Tuning a minibinder against Imm1

The target is the immunity protein Imm1 from Chitinophaga, or possibly one domain of it: MKLSVDSWIENRNYSNDKDIKESDEAVTALQTLNGKNVTQLIVGDINGFMLIGGGPELFVVTQVVGEDKVFFNLINPGCVSDEEEITLVTGGQAGGFPKKKCVPLALAEQALTYYVKHGDRSPSLKWEE

The starting design is a helical minibinder of 63 residues: SKYRQILQNLLGAARRPNDNGPDADELAEKVEAAEDEEELKALVDEMMDMIAEWFKELEEDEQ

The site lies mostly on the target's strands, where hydrophobic Phe49, Val64 and Phe71 share a surface with polar Ser4 and Gln40 and charged Lys2 and Lys69. The binder meets it with helices 1 and 3. Every structure here is predicted, and all binding outcomes are inferred from those predictions rather than measured. Each trial alters the template, the best design so far, and its substitutions carry forward only if it ranks higher.

Trial 1. What does I6F/R15K/M48I do? In helix 1, Ile6 touches target Phe71 and Arg15 touches target Trp8. Met48, in helix 3, lies against target Phe49, Val64, Lys69 and Phe71.

Result: Predicted binding is unchanged. Phe6 adds target Thr62 and Val64, while Ile48 loses both aromatic partners, so gains may offset losses.

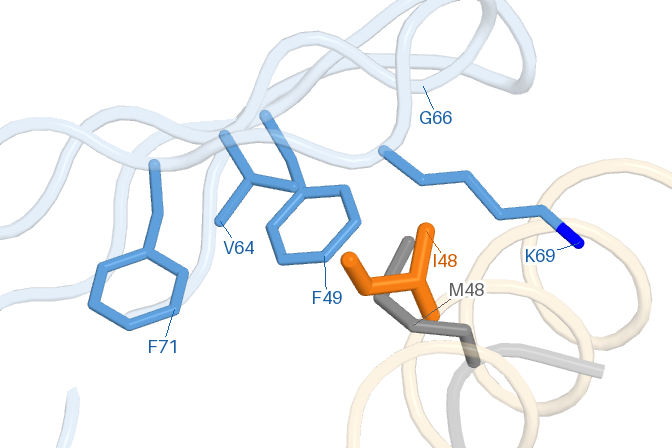
M48I, with the old side chain gray, the new one orange, and target residues including Phe49, Val64 and Lys69 blue. Only one of the repeated predictions is pictured each time, with dashes for its possible hydrogen bonds; the text counts only contacts that most of the models share.

Trial 2. How does Q5K/I51F/F55S fare? Gln5 rests on target Phe97 and Pro98 and hydrogen-bonds to Lys101. Ile51 and Phe55 share target Phe49, and Phe55 also covers target Lys2, Gly44, Asp45 and Ile46.

Result: Predicted binding is greatly reduced, and the binder cannot be placed reliably. Losing the Phe55 ring is a plausible cause, but crowding at 51 or a positive charge near target Lys101 could contribute.

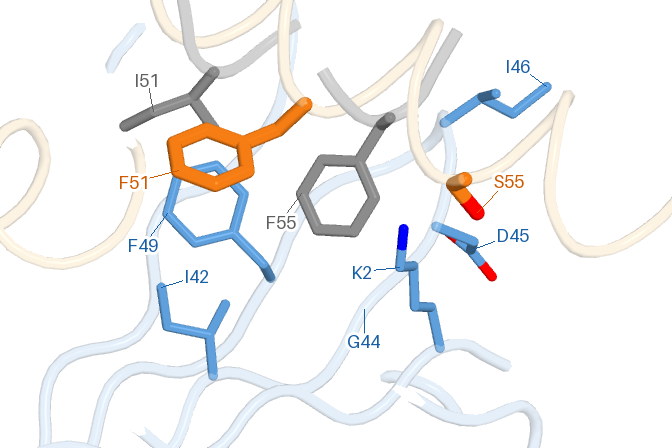
F55S and I51F near target Gly44, Ile46 and Phe49.

Trial 3. What about I6L/N18V/N20G? Ile6 sits on target Phe71. In the binder's loop, Asn18 has no lasting partner and Asn20 grazes target Arg12.

Result: The design ranks about level with the template. Leu6 keeps target Phe71 and adds Thr62, and the loop probably had little to lose.

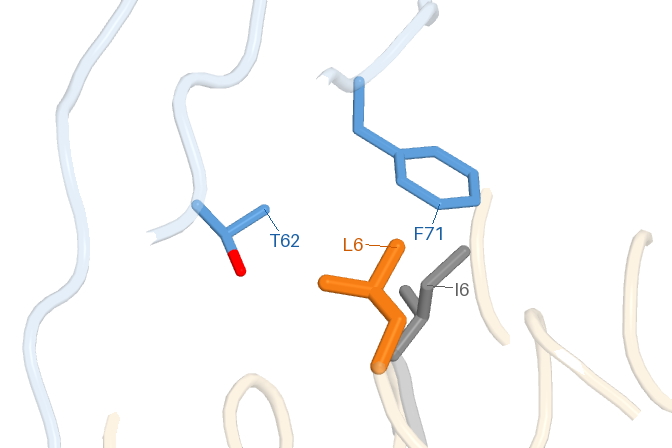
I6L beside target Thr62 and Phe71.

Trial 4. Does N9R/R16Q/N18G shift the ranking? In helix 1, Asn9 hydrogen-bonds to target Thr62 and, through its backbone, Gln40. Arg16 bonds to target Ser4, while Asn18 is unengaged.

Result: Predicted binding holds steady. Arg9 reaches target Leu51, Val60 and Phe97, and Gln16 adds target Asp6 and Ser15. The cost of burying arginine's charge may cancel the extra packing.

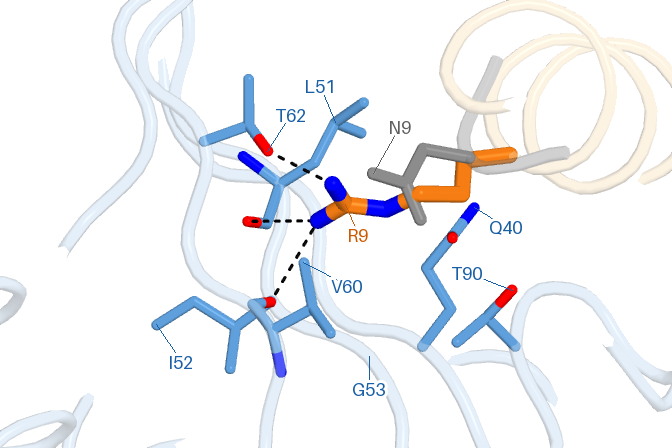
N9R among target Gln40, Leu51, Val60 and Thr62.

Trial 5. What follows from Q5Y/N20E? Gln5 contacts target Phe97, Pro98 and Lys101, and Asn20 only brushes target Arg12.

Result: This is a comparable predicted binder. Tyr5 keeps those partners and adds a hydrogen bond to target Asn73, which may simply replace one to water.

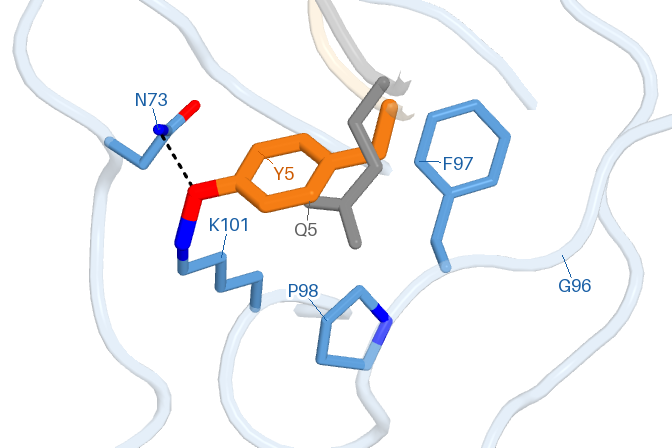
Q5Y with target Asn73, Phe97, Pro98 and Lys101.

Trial 6. What happens with R16V/D19T? Arg16 hydrogen-bonds to target Ser4, and the binder's Asp19 makes no consistent contact.

Result: Predicted binding is unchanged. Val16 gives up that bond for packing against target Gln40 and Ile42 and a backbone bond to Asn13, apparently an even trade.

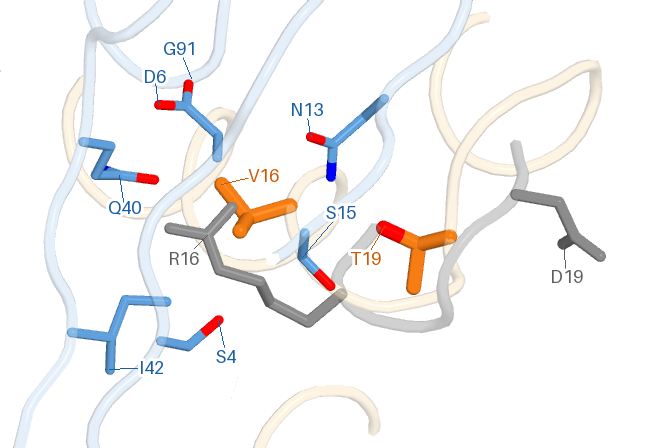
R16V and D19T with target Ser4, Asn13, Gln40 and Ile42.

Trial 7. Where does Q8H/D49Y/F55G land? Gln8 skims target Thr90 and Gly95 to Phe97, Asp49 forms a salt bridge with target Lys69, and Phe55 covers the patch around target Gly44.

Result: It ranks lower, with no dependable bound arrangement. Phe55 has again given way to a small residue, which suggests its ring matters, although glycine's poor fit in helices or removal of the salt bridge could share the blame.

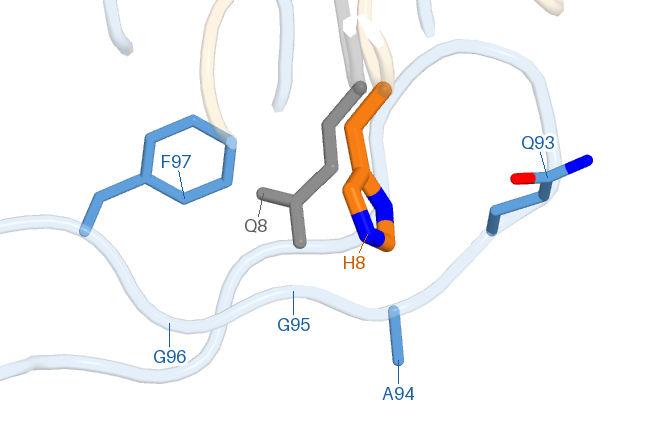
Q8H near target Gln93, Gly95 and Phe97.

Trial 8. What is the effect of G12F/R16Q? Gly12, in helix 1, lies just within reach of target Gln40 and Gly91, and Arg16 bonds to target Ser4.

Result: Predicted binding is reduced. Phe12 presses on target Thr90, Gly91 and Gln93, Gln16 makes only faint contact, and binder Ala13 loses its backbone bond to target Gln40. Since R16Q was tolerated in trial 4, the likelier problem is the new ring propping the helix away.

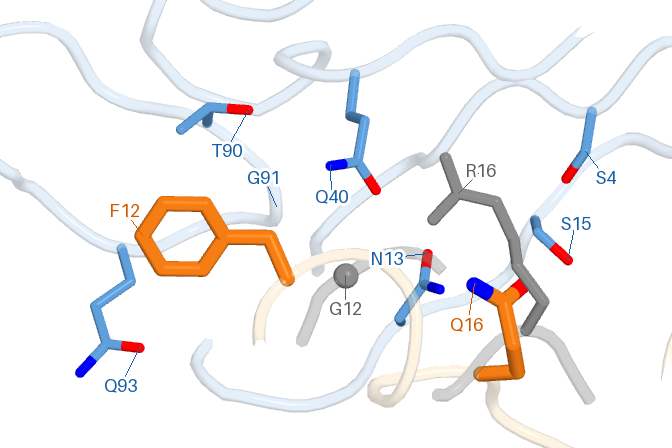
R16Q and G12F with target Ser4, Gln40, Thr90 and Gly91.

Trial 9. How does N9P/R16L/D45N compare? Asn9 bonds to target Gln40 and Thr62, Arg16 to target Ser4, and binder Asp45 pairs with target Lys69.

Result: The ranking barely moves. Pro9 meets target Phe97, Leu16 meets target Ile42, and the salt bridge disappears. The old side-chain bonds seem replaceable, though proline would normally be a risk within a helix.

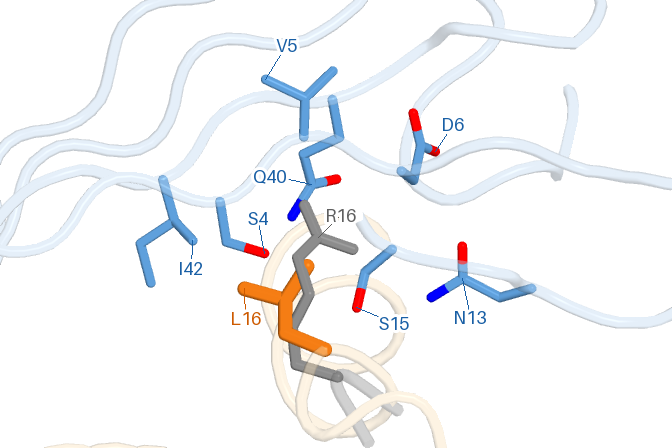
R16L near target Ser4, Gln40 and Ile42.

Trial 10. What does N9M/M48I do? The Asn9 side chain bonds to target Thr62, and Met48 spans target Phe49, Val64, Lys69 and Phe71.

Result: Predicted binding is improved, and this becomes the template. Met9 keeps the backbone bond to target Gln40 and nestles against Leu51, Ile52 and Val60, while Ile48 retains target Val64 and Lys69. Methionine plausibly fills this hydrophobic pocket more deeply than proline and without arginine's charge, but neither substitution was tested alone.

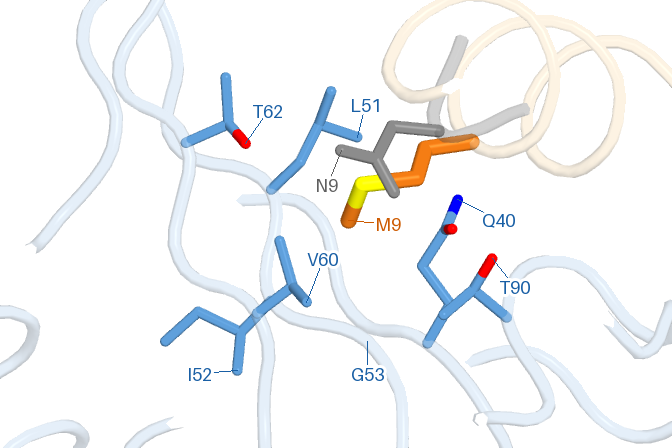
N9M among target Leu51, Ile52 and Val60.

Trial 11. Does Q5N/I6L/Q8H make a difference? Gln5 contacts target Phe97, Pro98 and Lys101, and Ile6 touches target Thr62 and Phe71. Gln8 now hydrogen-bonds to target Thr90 and Gln93.

Result: Predicted binding stays about the same. Asn5 keeps target Phe97 and bonds to the Gly96 backbone, and Leu6 keeps target Phe71. His8 reproduces glutamine's bonds, so these look like near-equivalent swaps.

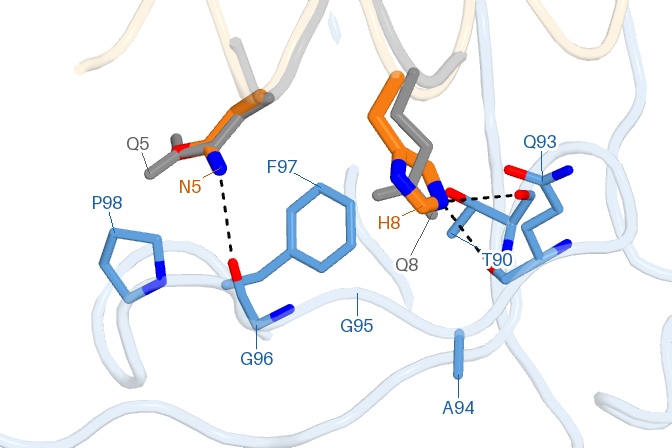
Q8H and Q5N with target Thr90, Gln93, Gly96 and Phe97.

Trial 12. What about A52L/F55Y/L58N, all in helix 3? Ala52 touches target Ile46, Phe55 covers the target's Gly44 patch, and Leu58 leans on target Lys2.

Result: The design ranks alongside the template. Leu52 adds target Phe49 and Gly66. Tyr55 preserves the packing and bonds to the backbone of target Gly44, consistent with the ring being the useful feature.

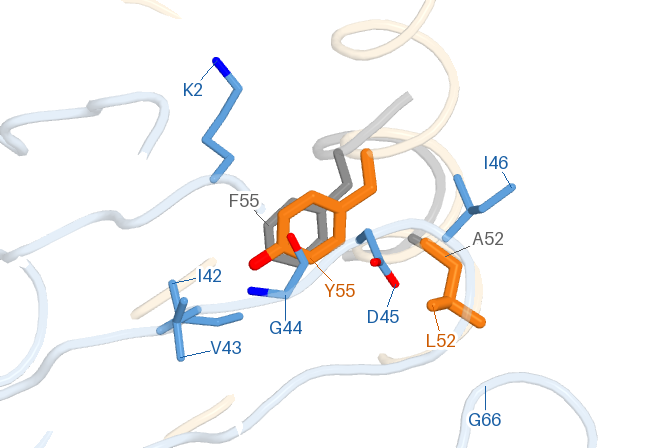
F55Y and A52L near target Ile42, Gly44, Ile46 and Gly66.

Trial 13. How does Q8H/R16Q fare? Gln8 bonds to target Thr90 and Gln93, and in this template Arg16 forms a salt bridge with target Asp17.

Result: Predicted binding is unchanged. His8 again mimics glutamine. Gln16 bonds to target Ser4, Ser15 and Gln40, perhaps just repaying the lost salt bridge and the packing that binder Pro17 gives up.

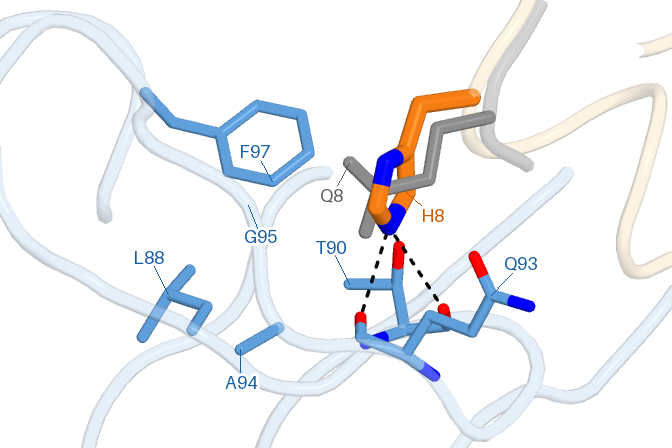
Q8H beside target Thr90, Gln93 and Phe97.

Trial 14. What comes of I51Y/K56Y? Ile51 rests on target Phe49, and Lys56 on target Ile46.

Result: This is a poorer predicted binder. Both contacts survive and Tyr51 adds target Ile42, so the contacts do not explain the drop. Trial 2 also put a ring at 51, hinting that bulk there is unwelcome.

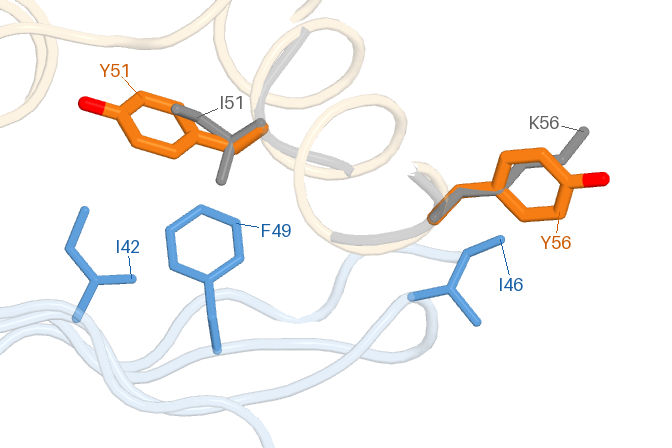
I51Y and K56Y with target Ile42, Ile46 and Phe49.

Trial 15. Where does Q5N/R16Q/P17L land? Gln5 contacts target Phe97, Pro98 and Lys101, and Arg16 pairs with target Asp17. Pro17, ending helix 1, touches target Asn13 and Tyr14.

Result: It ranks higher and becomes the template. Asn5 bonds to the backbone of target Gly96, Gln16 bonds to target Ser4, Ser15 and Gln40, and Leu17 settles on target Ile42. Q5N and R16Q each appeared earlier without a gain, so leucine's hydrophobic contact or the removal of proline may be decisive, possibly only in combination with them.

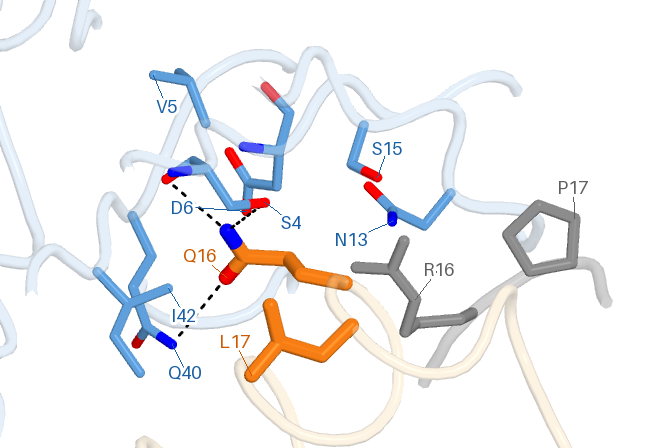
R16Q and P17L near target Ser4, Ser15, Gln40 and Ile42, with the old binder laid onto the new pose.

Trial 16. Does Q8H/L58Q alter the picture? Gln8 still bonds to target Thr90 and Gln93, and Leu58 lies along target Lys2.

Result: Predicted binding is much the same. Both replacements keep those partners, suggesting that position 58 need not be hydrophobic.

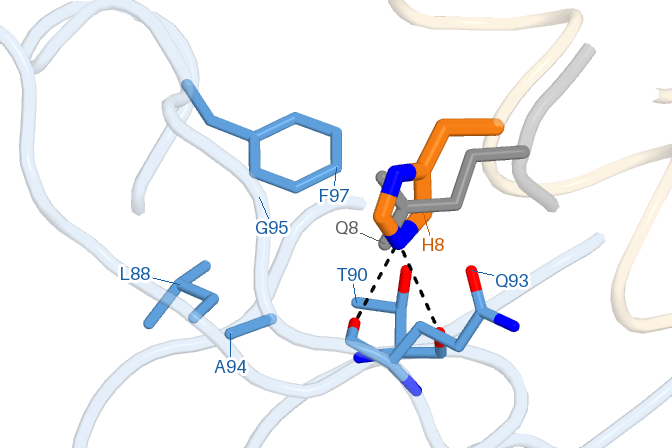
Q8H with target Leu88, Thr90, Gln93 and Phe97.

Trial 17. What happens with I6L/A52K/L58Q? Ile6 touches target Thr62 and Phe71, Ala52 now only grazes target Ile46, and Leu58 meets target Lys2.

Result: The design ranks about level. Lys52 bonds to the backbone of target Gly66, but binder Ile48 loses its contact there and Leu6 loses target Thr62, so the effects may cancel.

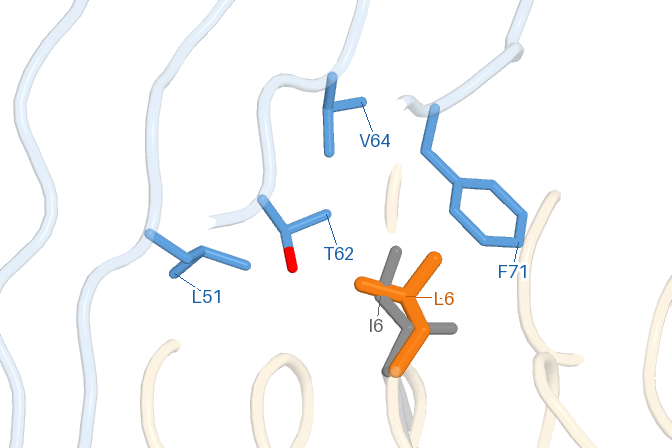
I6L among target Leu51, Thr62, Val64 and Phe71.

Trial 18. How does E38A/A42S/E62S compare? In helix 3, Glu38 and Ala42 have no regular target partner. Glu62 forms a salt bridge with target Lys2 and sits near target Asp19.

Result: This is a better predicted binder, and it becomes the template. Ser62 hydrogen-bonds to target Lys2, while Ala38 and Ser42 remain unengaged. Less repulsion from target Asp19 is a reasonable explanation, though the other substitutions could act through overall charge or the fold.

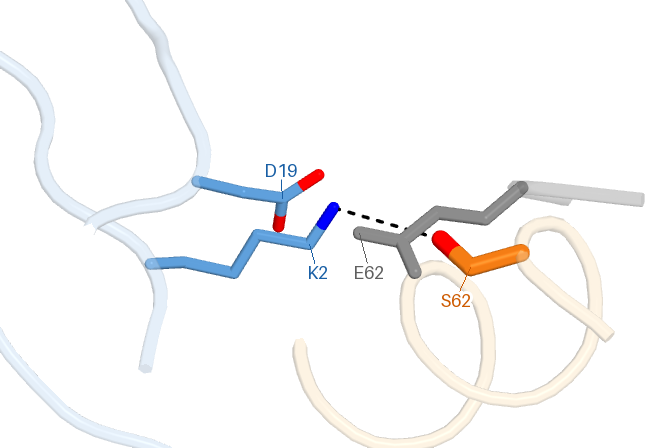
E62S with target Lys2 and Asp19.

Trial 19. What is the effect of N18V/A52K/L58Q? Asn18 has no lasting contact, Ala52 brushes target Ile46, and Leu58 rests on target Lys2.

Result: Predicted binding is reduced. Lys52 again bonds to target Gly66 as binder Ile48 loses it, and Gln58 keeps target Lys2. Each substitution was tolerated in an earlier combination, and the contacts offer no clear reason for the difference.

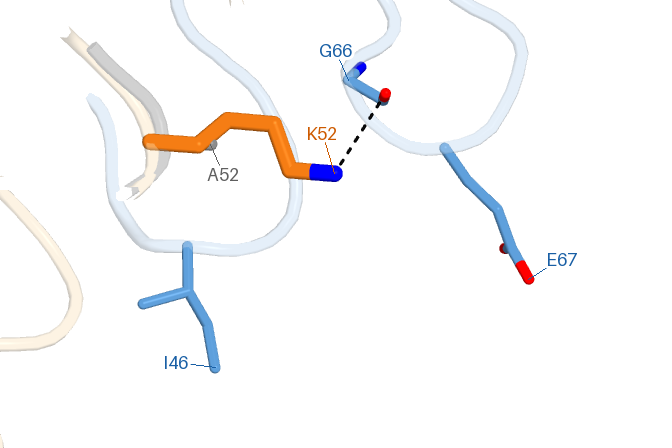
A52K near target Ile46, Gly66 and Glu67.

The best design comes from trial 18. It carries Q5N/N9M/R16Q/P17L/E38A/A42S/M48I/E62S and is a far better predicted binder than the start, with a confidently modelled interface.

Its sequence is: SKYRNILQMLLGAARQLNDNGPDADELAEKVEAAEDEAELKSLVDEMIDMIAEWFKELEEDSQ

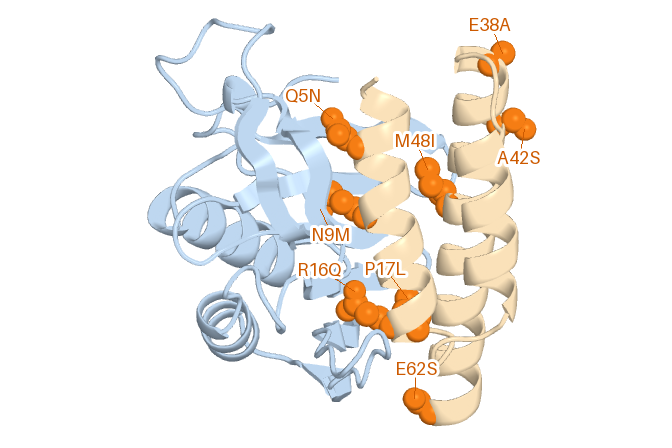
The final complex, with the target pale blue, the binder pale orange, and side chains that differ from the start as orange spheres.

So what does Imm1 want from a binder? Along helix 1, the predictions favor a flexible, uncharged hydrophobic residue at 9 for target Leu51, Ile52 and Val60, and leucine at 17 for target Ile42. Hydrophobic residues at 6 and 10 cover target Phe71 and Phe49. Polar side chains supply the hydrogen bonds: asparagine at 5 and glutamine or histidine at 8 for the target's Thr90 to Gly96 stretch, and glutamine at 16 for target Ser4 and Gln40.

Along helix 3, they favor aliphatic residues at 48 and 51, phenylalanine or tyrosine at 55 over target Gly44 and Phe49, and a neutral hydrogen-bonding residue at 62 near target Lys2 and Asp19. The best design also keeps Asp49 paired with target Lys69. Because substitutions came in groups, all of these preferences are inferences, as are the things to avoid: a bulky residue at 12, an aromatic ring at 51 and, above all, a small residue at 55.